Designing a minibinder against a Janibacter polyketide cyclase

Target sequence: MPGPRFVFHHEWVLDAPRDAVVAALADIEGYPRWWPQIRSLERIDETSGRGQIRSALPLTLHLVLTREIEDREGGHLRVRLDGDLEGWAEWTIGRDLQGACRATFDQDVRVAARWSRAATLSPAVLRANHAWMMRQGRRGLARSLSRR

Starting binder, 82 residues: SFDFEAFKRRFKAASPREQARLLREVLGGPLSRAEKLAFLDRPYAVVESDPDFESFLDDDEEEGSEEESAFQVYLRYAAELL

The binder sits against a helical stretch of the target running from about L121 to R139, and reaches a neighboring loop around the target's P58. Much of this surface is nonpolar, including A124, V125, A128, A131 and W132, while R135 and R139 put positive charge at one end. All structures and binding outcomes here are computed, and nothing has been measured. Changes always refer to the binder, and each trial is compared with the baseline, meaning the best design up to that point.

Trial 1 is E62D/S65G, and the model finds it about as likely to bind as the start. Both positions lie in the loop between binder helices 4 and 5, and neither holds a steady contact before or after. Binder V46 comes to touch the target's A124, but the baseline stays put.

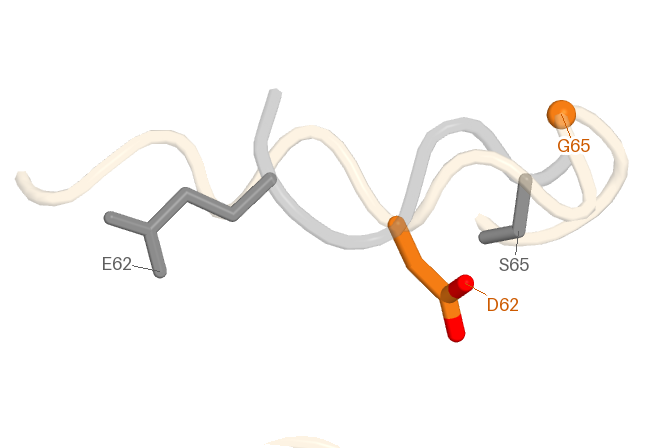
E62D/S65G, with the old binder laid onto the new pose, old side chains gray and new ones orange; target residues, blue in these close-ups, are too distant to be drawn. These views use one predicted model apiece and draw its polar contacts as dashes; the text follows the consensus of the predictions, so the two can differ.

Trial 2, L40F/A79L, leaves the predicted chance of binding about level. In helix 3, F40 rests on the target's V125 just as leucine does. In helix 5, the larger L79 keeps the target's P58 and also reaches its L57. Binder L75 settles against target A56, while binder D41 loses its hydrogen bond to the backbone of target A124. The extra bulk fits without a net gain, and the pair is dropped.

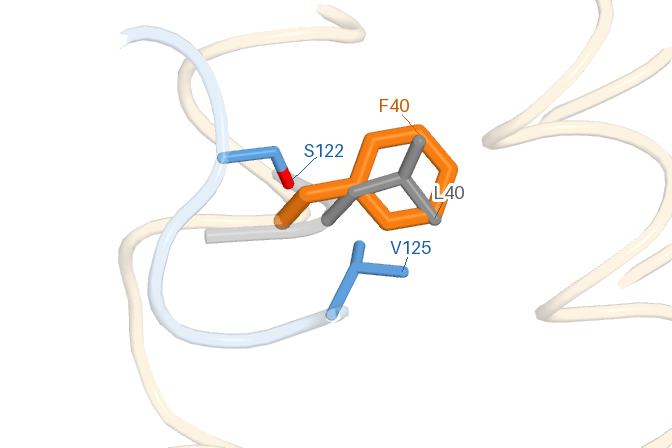
L40F with target residues S122 and V125.

With D59E in trial 3, the model again sees no real difference. This loop aspartate only grazes the target's W132, and the longer glutamate, with the same charge, finds no lasting partner. D59 stays.

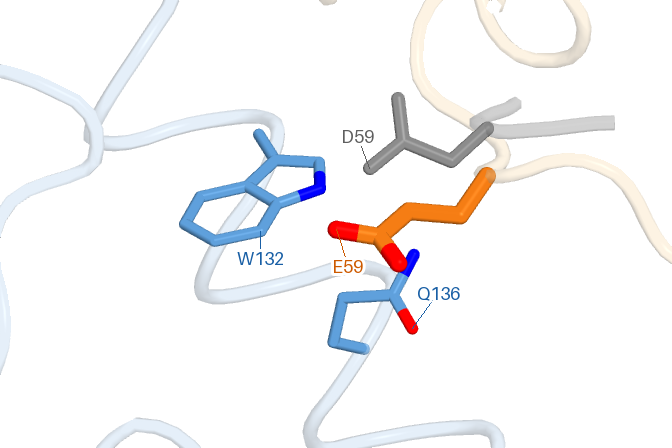
D59E with target residues W132 and Q136.

Trial 4 tries D41V, which is less likely to bind, by the model. D41, in helix 3, lies against the target's A124 and hydrogen bonds to its backbone. The valine variant cannot be placed on the target with confidence, so there are no new contacts to compare. A plausible reason is that this spot, at the start of a target helix, favors a hydrogen bond acceptor, which the valine side chain lacks. The change is discarded.

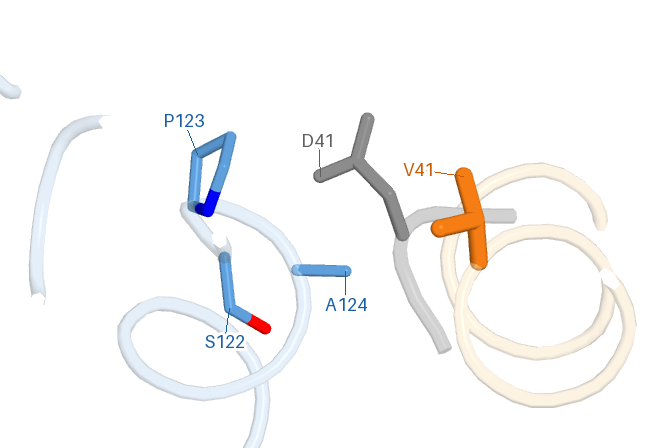
D41V with target residues S122, P123 and A124.

Trial 5 is L75F, and the model rates it more likely to bind. Leucine at this helix 5 position just brushes the target's A56 and L57. Phenylalanine sits firmly against both and extends to V125, A128 and N129, so the ring appears to fill the space between the target's loop and helix. Binder F71 trades target A128 for A56, binder L82 reaches target A118, and the backbone of binder L57 gains a hydrogen bond to target Q136. L75F becomes the baseline.

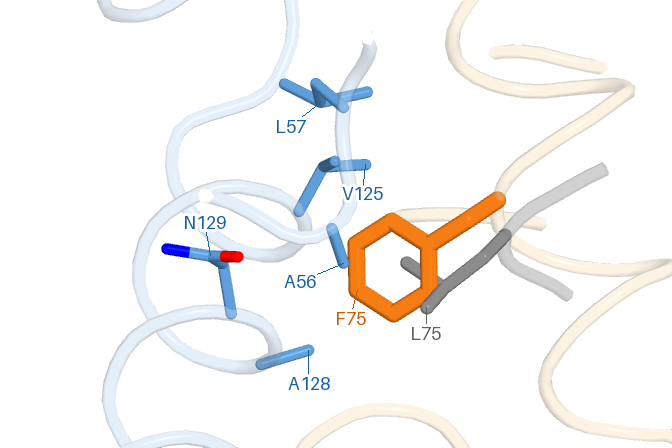
L75F with target residues A56, L57, V125, A128 and N129.

Y44F, in trial 6, is predicted to be neither more nor less likely to bind. Y44 in helix 3 touches the target's A124 in the starting design but has no steady contact in this baseline, and neither does phenylalanine. Binder L82 slips off target A118. The tyrosine is kept.

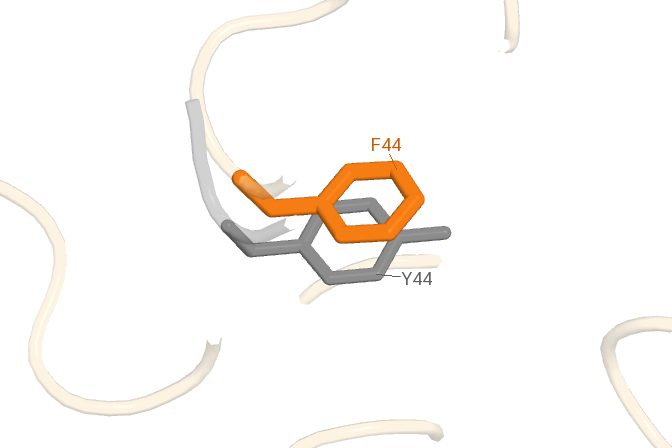
Y44F, with no target residue near enough to be drawn.

In trial 7, R33A/D41P makes binding less likely in the model. Both positions are in helix 3. Alanine removes a positive charge close to the target's R117, which in principle relieves repulsion. Proline still touches target A124 but gives up the hydrogen bonds that D41 now makes to target S122 and the A124 backbone, and it can also distort a helix. Given the valine result, I suspect position 41, although the paired changes cannot be separated. Neither is kept.

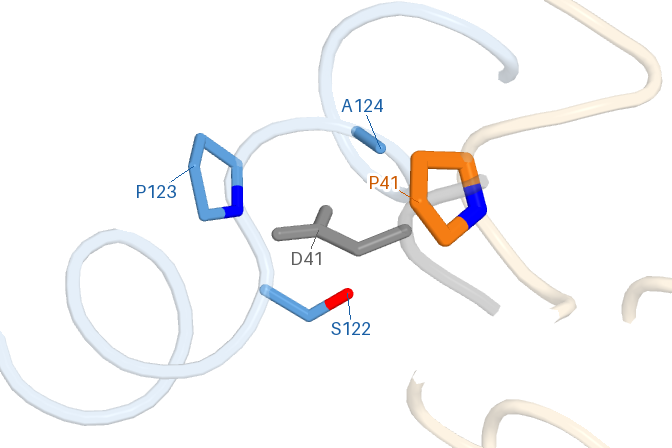
D41P with target residues S122, P123 and A124.

Trial 8 makes F71A, and the modelled likelihood of binding hardly moves. F71 in helix 5 lies against the target's A56 and W132, whereas alanine only skims W132. Other binder residues may compensate: F75 reaches target W132, Y74 meets target A128, and D58 leans on target R135. The bond from binder D41 to the target's A124 backbone goes too. The ring at 71 looks dispensable here, but removing it gains nothing, so F71 remains.

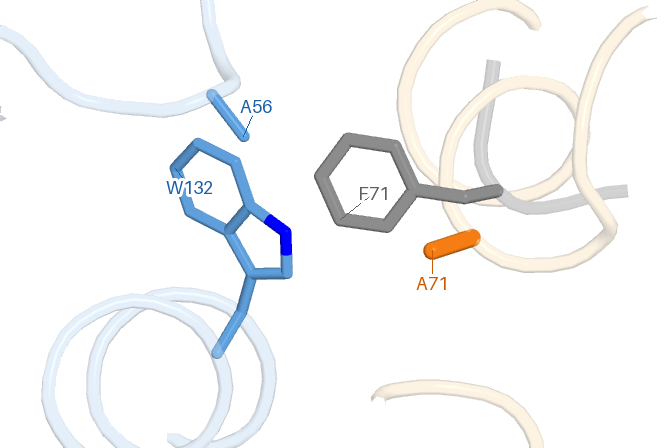
F71A with target residues A56 and W132.

Trial 9 combines E48R/Y74W and comes out far less likely to bind, by the model. E48 in helix 3 makes only glancing contact with the target's H10 and A131, and Y74 in helix 5 rests on the target's V125. The variant has no reliable docked position. Tryptophan may be too bulky, or arginine may be unwelcome near an arginine-rich target helix, and this trial cannot tell which. Both are discarded.

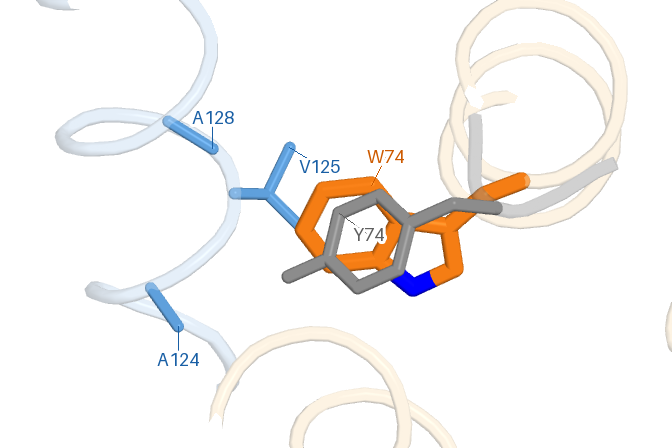
Y74W with target residues A124, V125 and A128.

For D59N in trial 10, the predicted chance of binding is essentially unchanged. In this baseline D59 hydrogen bonds to the target's W132, while the neutral asparagine has no steady contact. The bond from the binder's L57 backbone to target Q136 also disappears. Neither bond seems to contribute much, and the baseline stands.

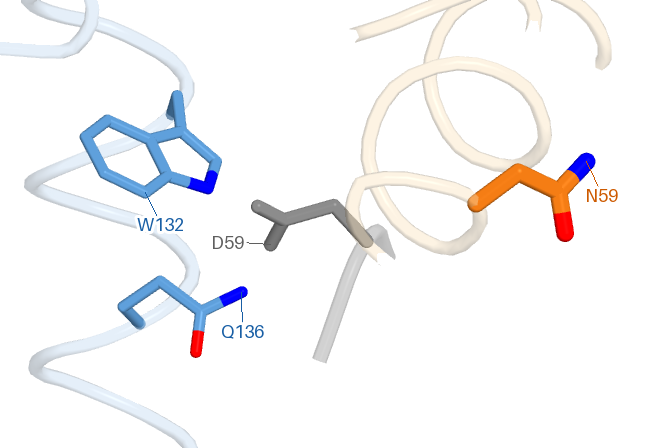
D59N with target residues W132 and Q136.

Trial 11 is Y74T, which the model considers much less likely to bind. The tyrosine that covers the target's V125 gives way to a short, branched side chain that is also less comfortable in a helix, and no trustworthy pose emerges. This single change shows that position 74 is sensitive. Together with the tryptophan variant, it suggests that tyrosine's particular size and shape suit the spot, so Y74 stays.

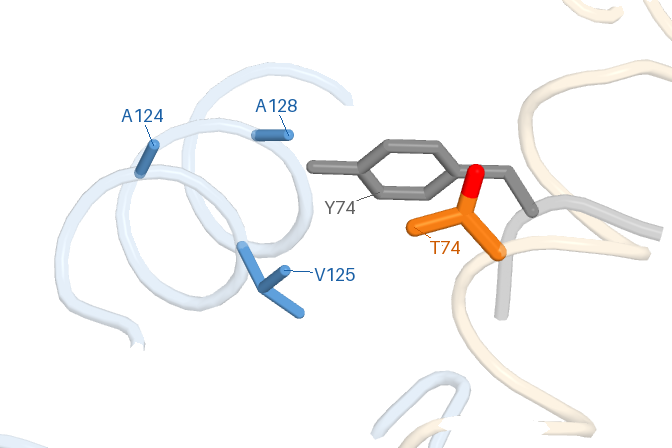
Y74T with target residues A124, V125 and A128.

In trial 12, D59Y gives a design that is more likely to bind, according to the model. The aspartate's hydrogen bond to target W132 is replaced by bonds from the Y59 backbone to the target's W132 and Q136. Its loop neighbors join in: D60 meets target R139, and E61 forms a salt bridge with target R54 and lies against W132. Binder L57 gives up its contacts with target A131, W132 and Q136. Since glutamate and asparagine bring no gain at 59, the aromatic residue may work by settling the loop in a shape that presents its backbone and acids to the target. D59Y joins L75F in the baseline.

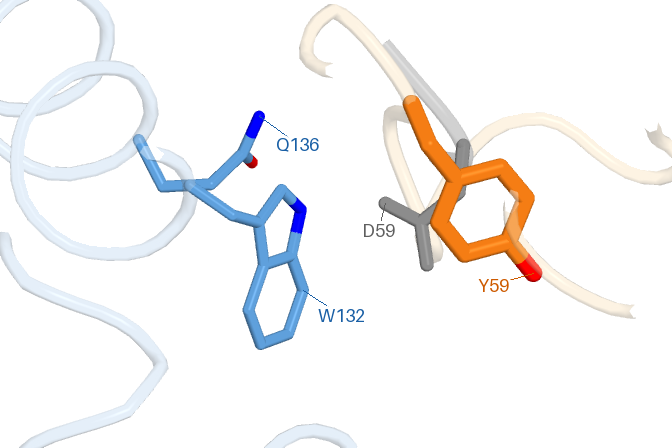
D59Y with target residues W132 and Q136.

Trial 13, F71K/A78V, sharply lowers the modelled likelihood of binding. In the baseline these helix 5 residues touch the target, F71 at A56 and W132 and A78 at V125, but the variant finds no dependable pose. Alanine is tolerated at 71 in trial 8, so losing the ring is probably not the whole explanation. Lysine may bring charge into a nonpolar patch, or valine may crowd the close fit at V125. The pair is dropped with the cause unresolved.

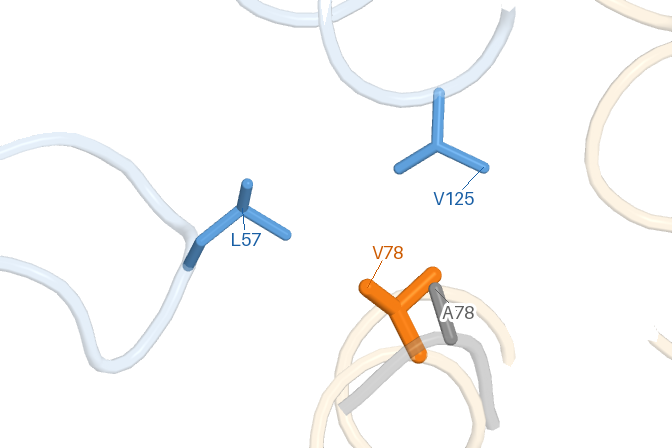
A78V with target residues L57 and V125.

Q19R, in trial 14, is less likely to bind by the model's estimate. Position 19 is in helix 2 and has no steady target contact with either side chain. Elsewhere, binder Y59 loses its backbone bond to target Q136 and binder D60 loses its salt bridge to target R139, which binder E61 takes over. Binder L57 returns to target W132. The contacts do not explain how a remote change causes this, and Q19 is retained.

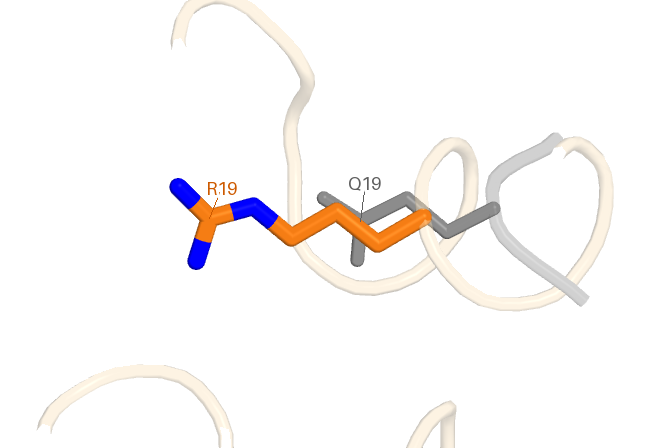
Q19R, with no target residue close enough to show.

Trial 15 introduces L57R, and binding becomes far less likely in the model. The binder's L57, in helix 4, rests against the target's R135, whose long side chain offers some nonpolar surface. Arginine would put a positive charge next to another one, which may be why the variant cannot be docked convincingly. The leucine stays.

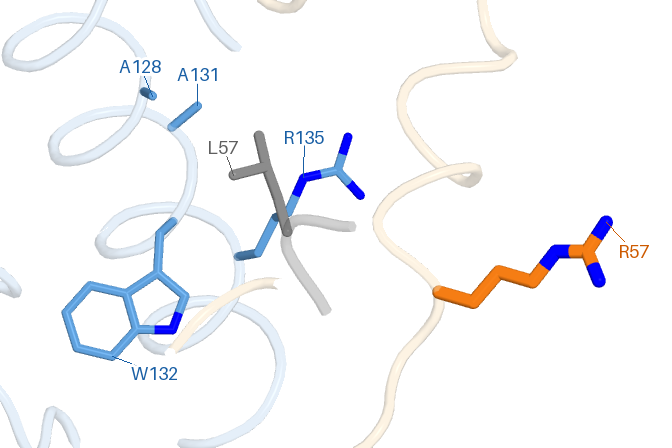
L57R laid onto the earlier design's pose, with target residues A128, A131, W132 and R135.

Trial 16 tests A13E, with much the same predicted chance of binding as the baseline. Neither alanine nor glutamate at this helix 1 position has a steady contact with the target, so the added charge has no evident partner. It is not carried forward.

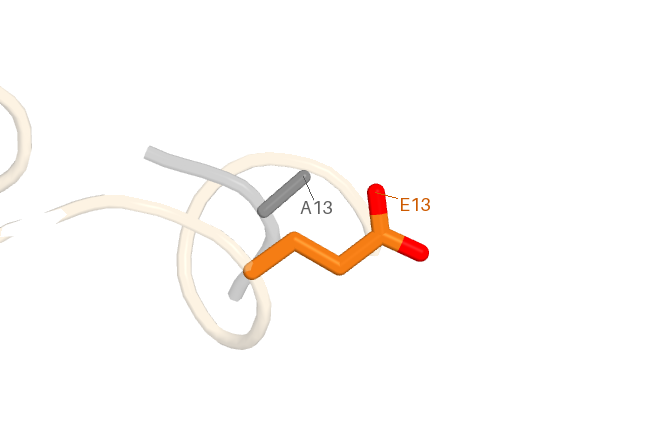
A13E, with no target residue within drawing distance.

Trial 17 pairs A34E/P43F, and the result is far more likely to bind, by the model. Neither helix 3 position holds a steady target contact, before or after. The gains appear elsewhere: binder L57 is back against the target's A131 and W132, and binder E61 adds a hydrogen bond to target Q37. The effect is probably indirect. Replacing a proline could make helix 3 more regular, and glutamate could suit the positively charged target, but neither change is tested alone. Both enter the baseline.

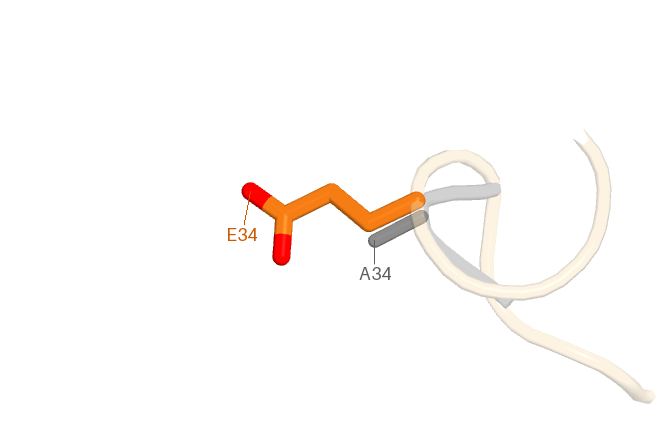
A34E, with no target residue near enough to appear.

With Y44D in trial 18, the model finds binding much less likely. In this baseline Y44 lies across the target's A124, R127 and A128. Aspartate still touches both alanines and even forms a salt bridge with R127, but binder D41 loses its hydrogen bond to target S122 and binder D60 its salt bridge to target R139. A new ion pair apparently cannot make up for a broad ring over this largely nonpolar patch. Y44 is kept.

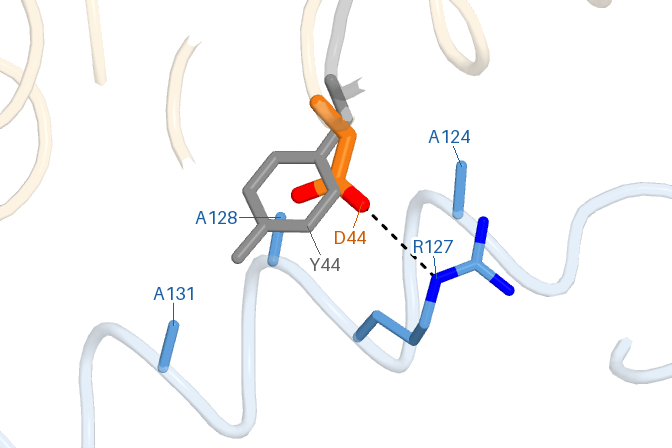
Y44D with target residues A124, R127, A128 and A131.

Trial 19 revisits Y44F, which the model rates about as likely to bind as the baseline. Phenylalanine covers the target's A124, R127 and A128 as tyrosine does, and reaches A131 too. Binder E61 loses its bond to target Q37 but leans on R54, binder L57 regains its backbone bond to target Q136, and binder Y74 leaves target V125. Set beside the aspartate result, this suggests that the ring matters at 44 and the hydroxyl does not. The baseline is unchanged.

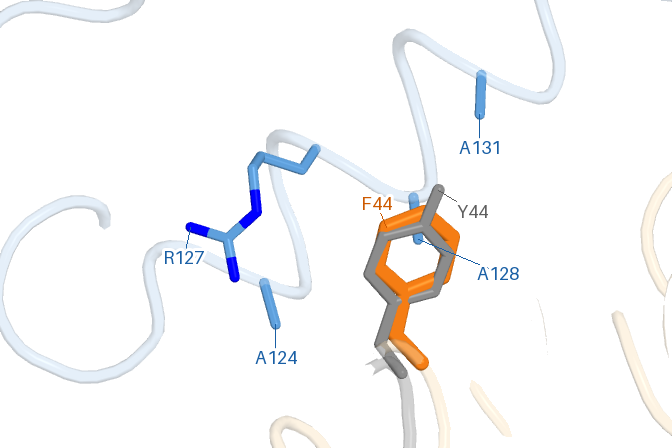
Y44F with target residues A124, R127, A128 and A131.

The best design overall is the one from trial 17, carrying A34E/P43F/D59Y/L75F. By the model it is far more likely to bind than the start, and its interface is predicted with confidence.

Final binder: SFDFEAFKRRFKAASPREQARLLREVLGGPLSREEKLAFLDRFYAVVESDPDFESFLDYDEEEGSEEESAFQVYFRYAAELL

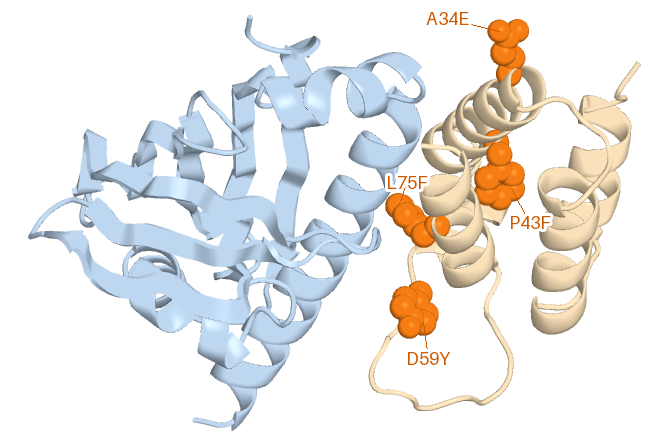
The whole final complex, with the target pale blue, the binder pale orange and the side chains that differ from the start as orange spheres.

For this target, the predictions favor a nonpolar core with well-placed aromatic rings. On the binder, that means phenylalanine at 75 between the target's A56/L57 loop and its helix, tyrosine at 74 over target V125, and tyrosine or phenylalanine at 44 across target A124, R127 and A128. Binder L57 covers target A131, W132 and R135, while binder L40, A78, A79 and L82 complete the nonpolar face. Position 71 can get by with alanine.

Around that core, the predictions favor aspartate at binder 41 to hydrogen bond near target S122, and tyrosine at 59 within an acidic loop whose D58, D60 and E61 pair with the target's R135, R139 and R54 respectively. They also favor E34 and F43 together, although neither makes a steady contact. The changes to avoid are valine at 41, aspartate at 44, threonine at 74 and arginine at 19 or 57, along with the pairs R33A/D41P, E48R/Y74W and F71K/A78V. Every variant that introduces an arginine or lysine is predicted to fare worse, so be wary of adding positive charge against this arginine-rich surface.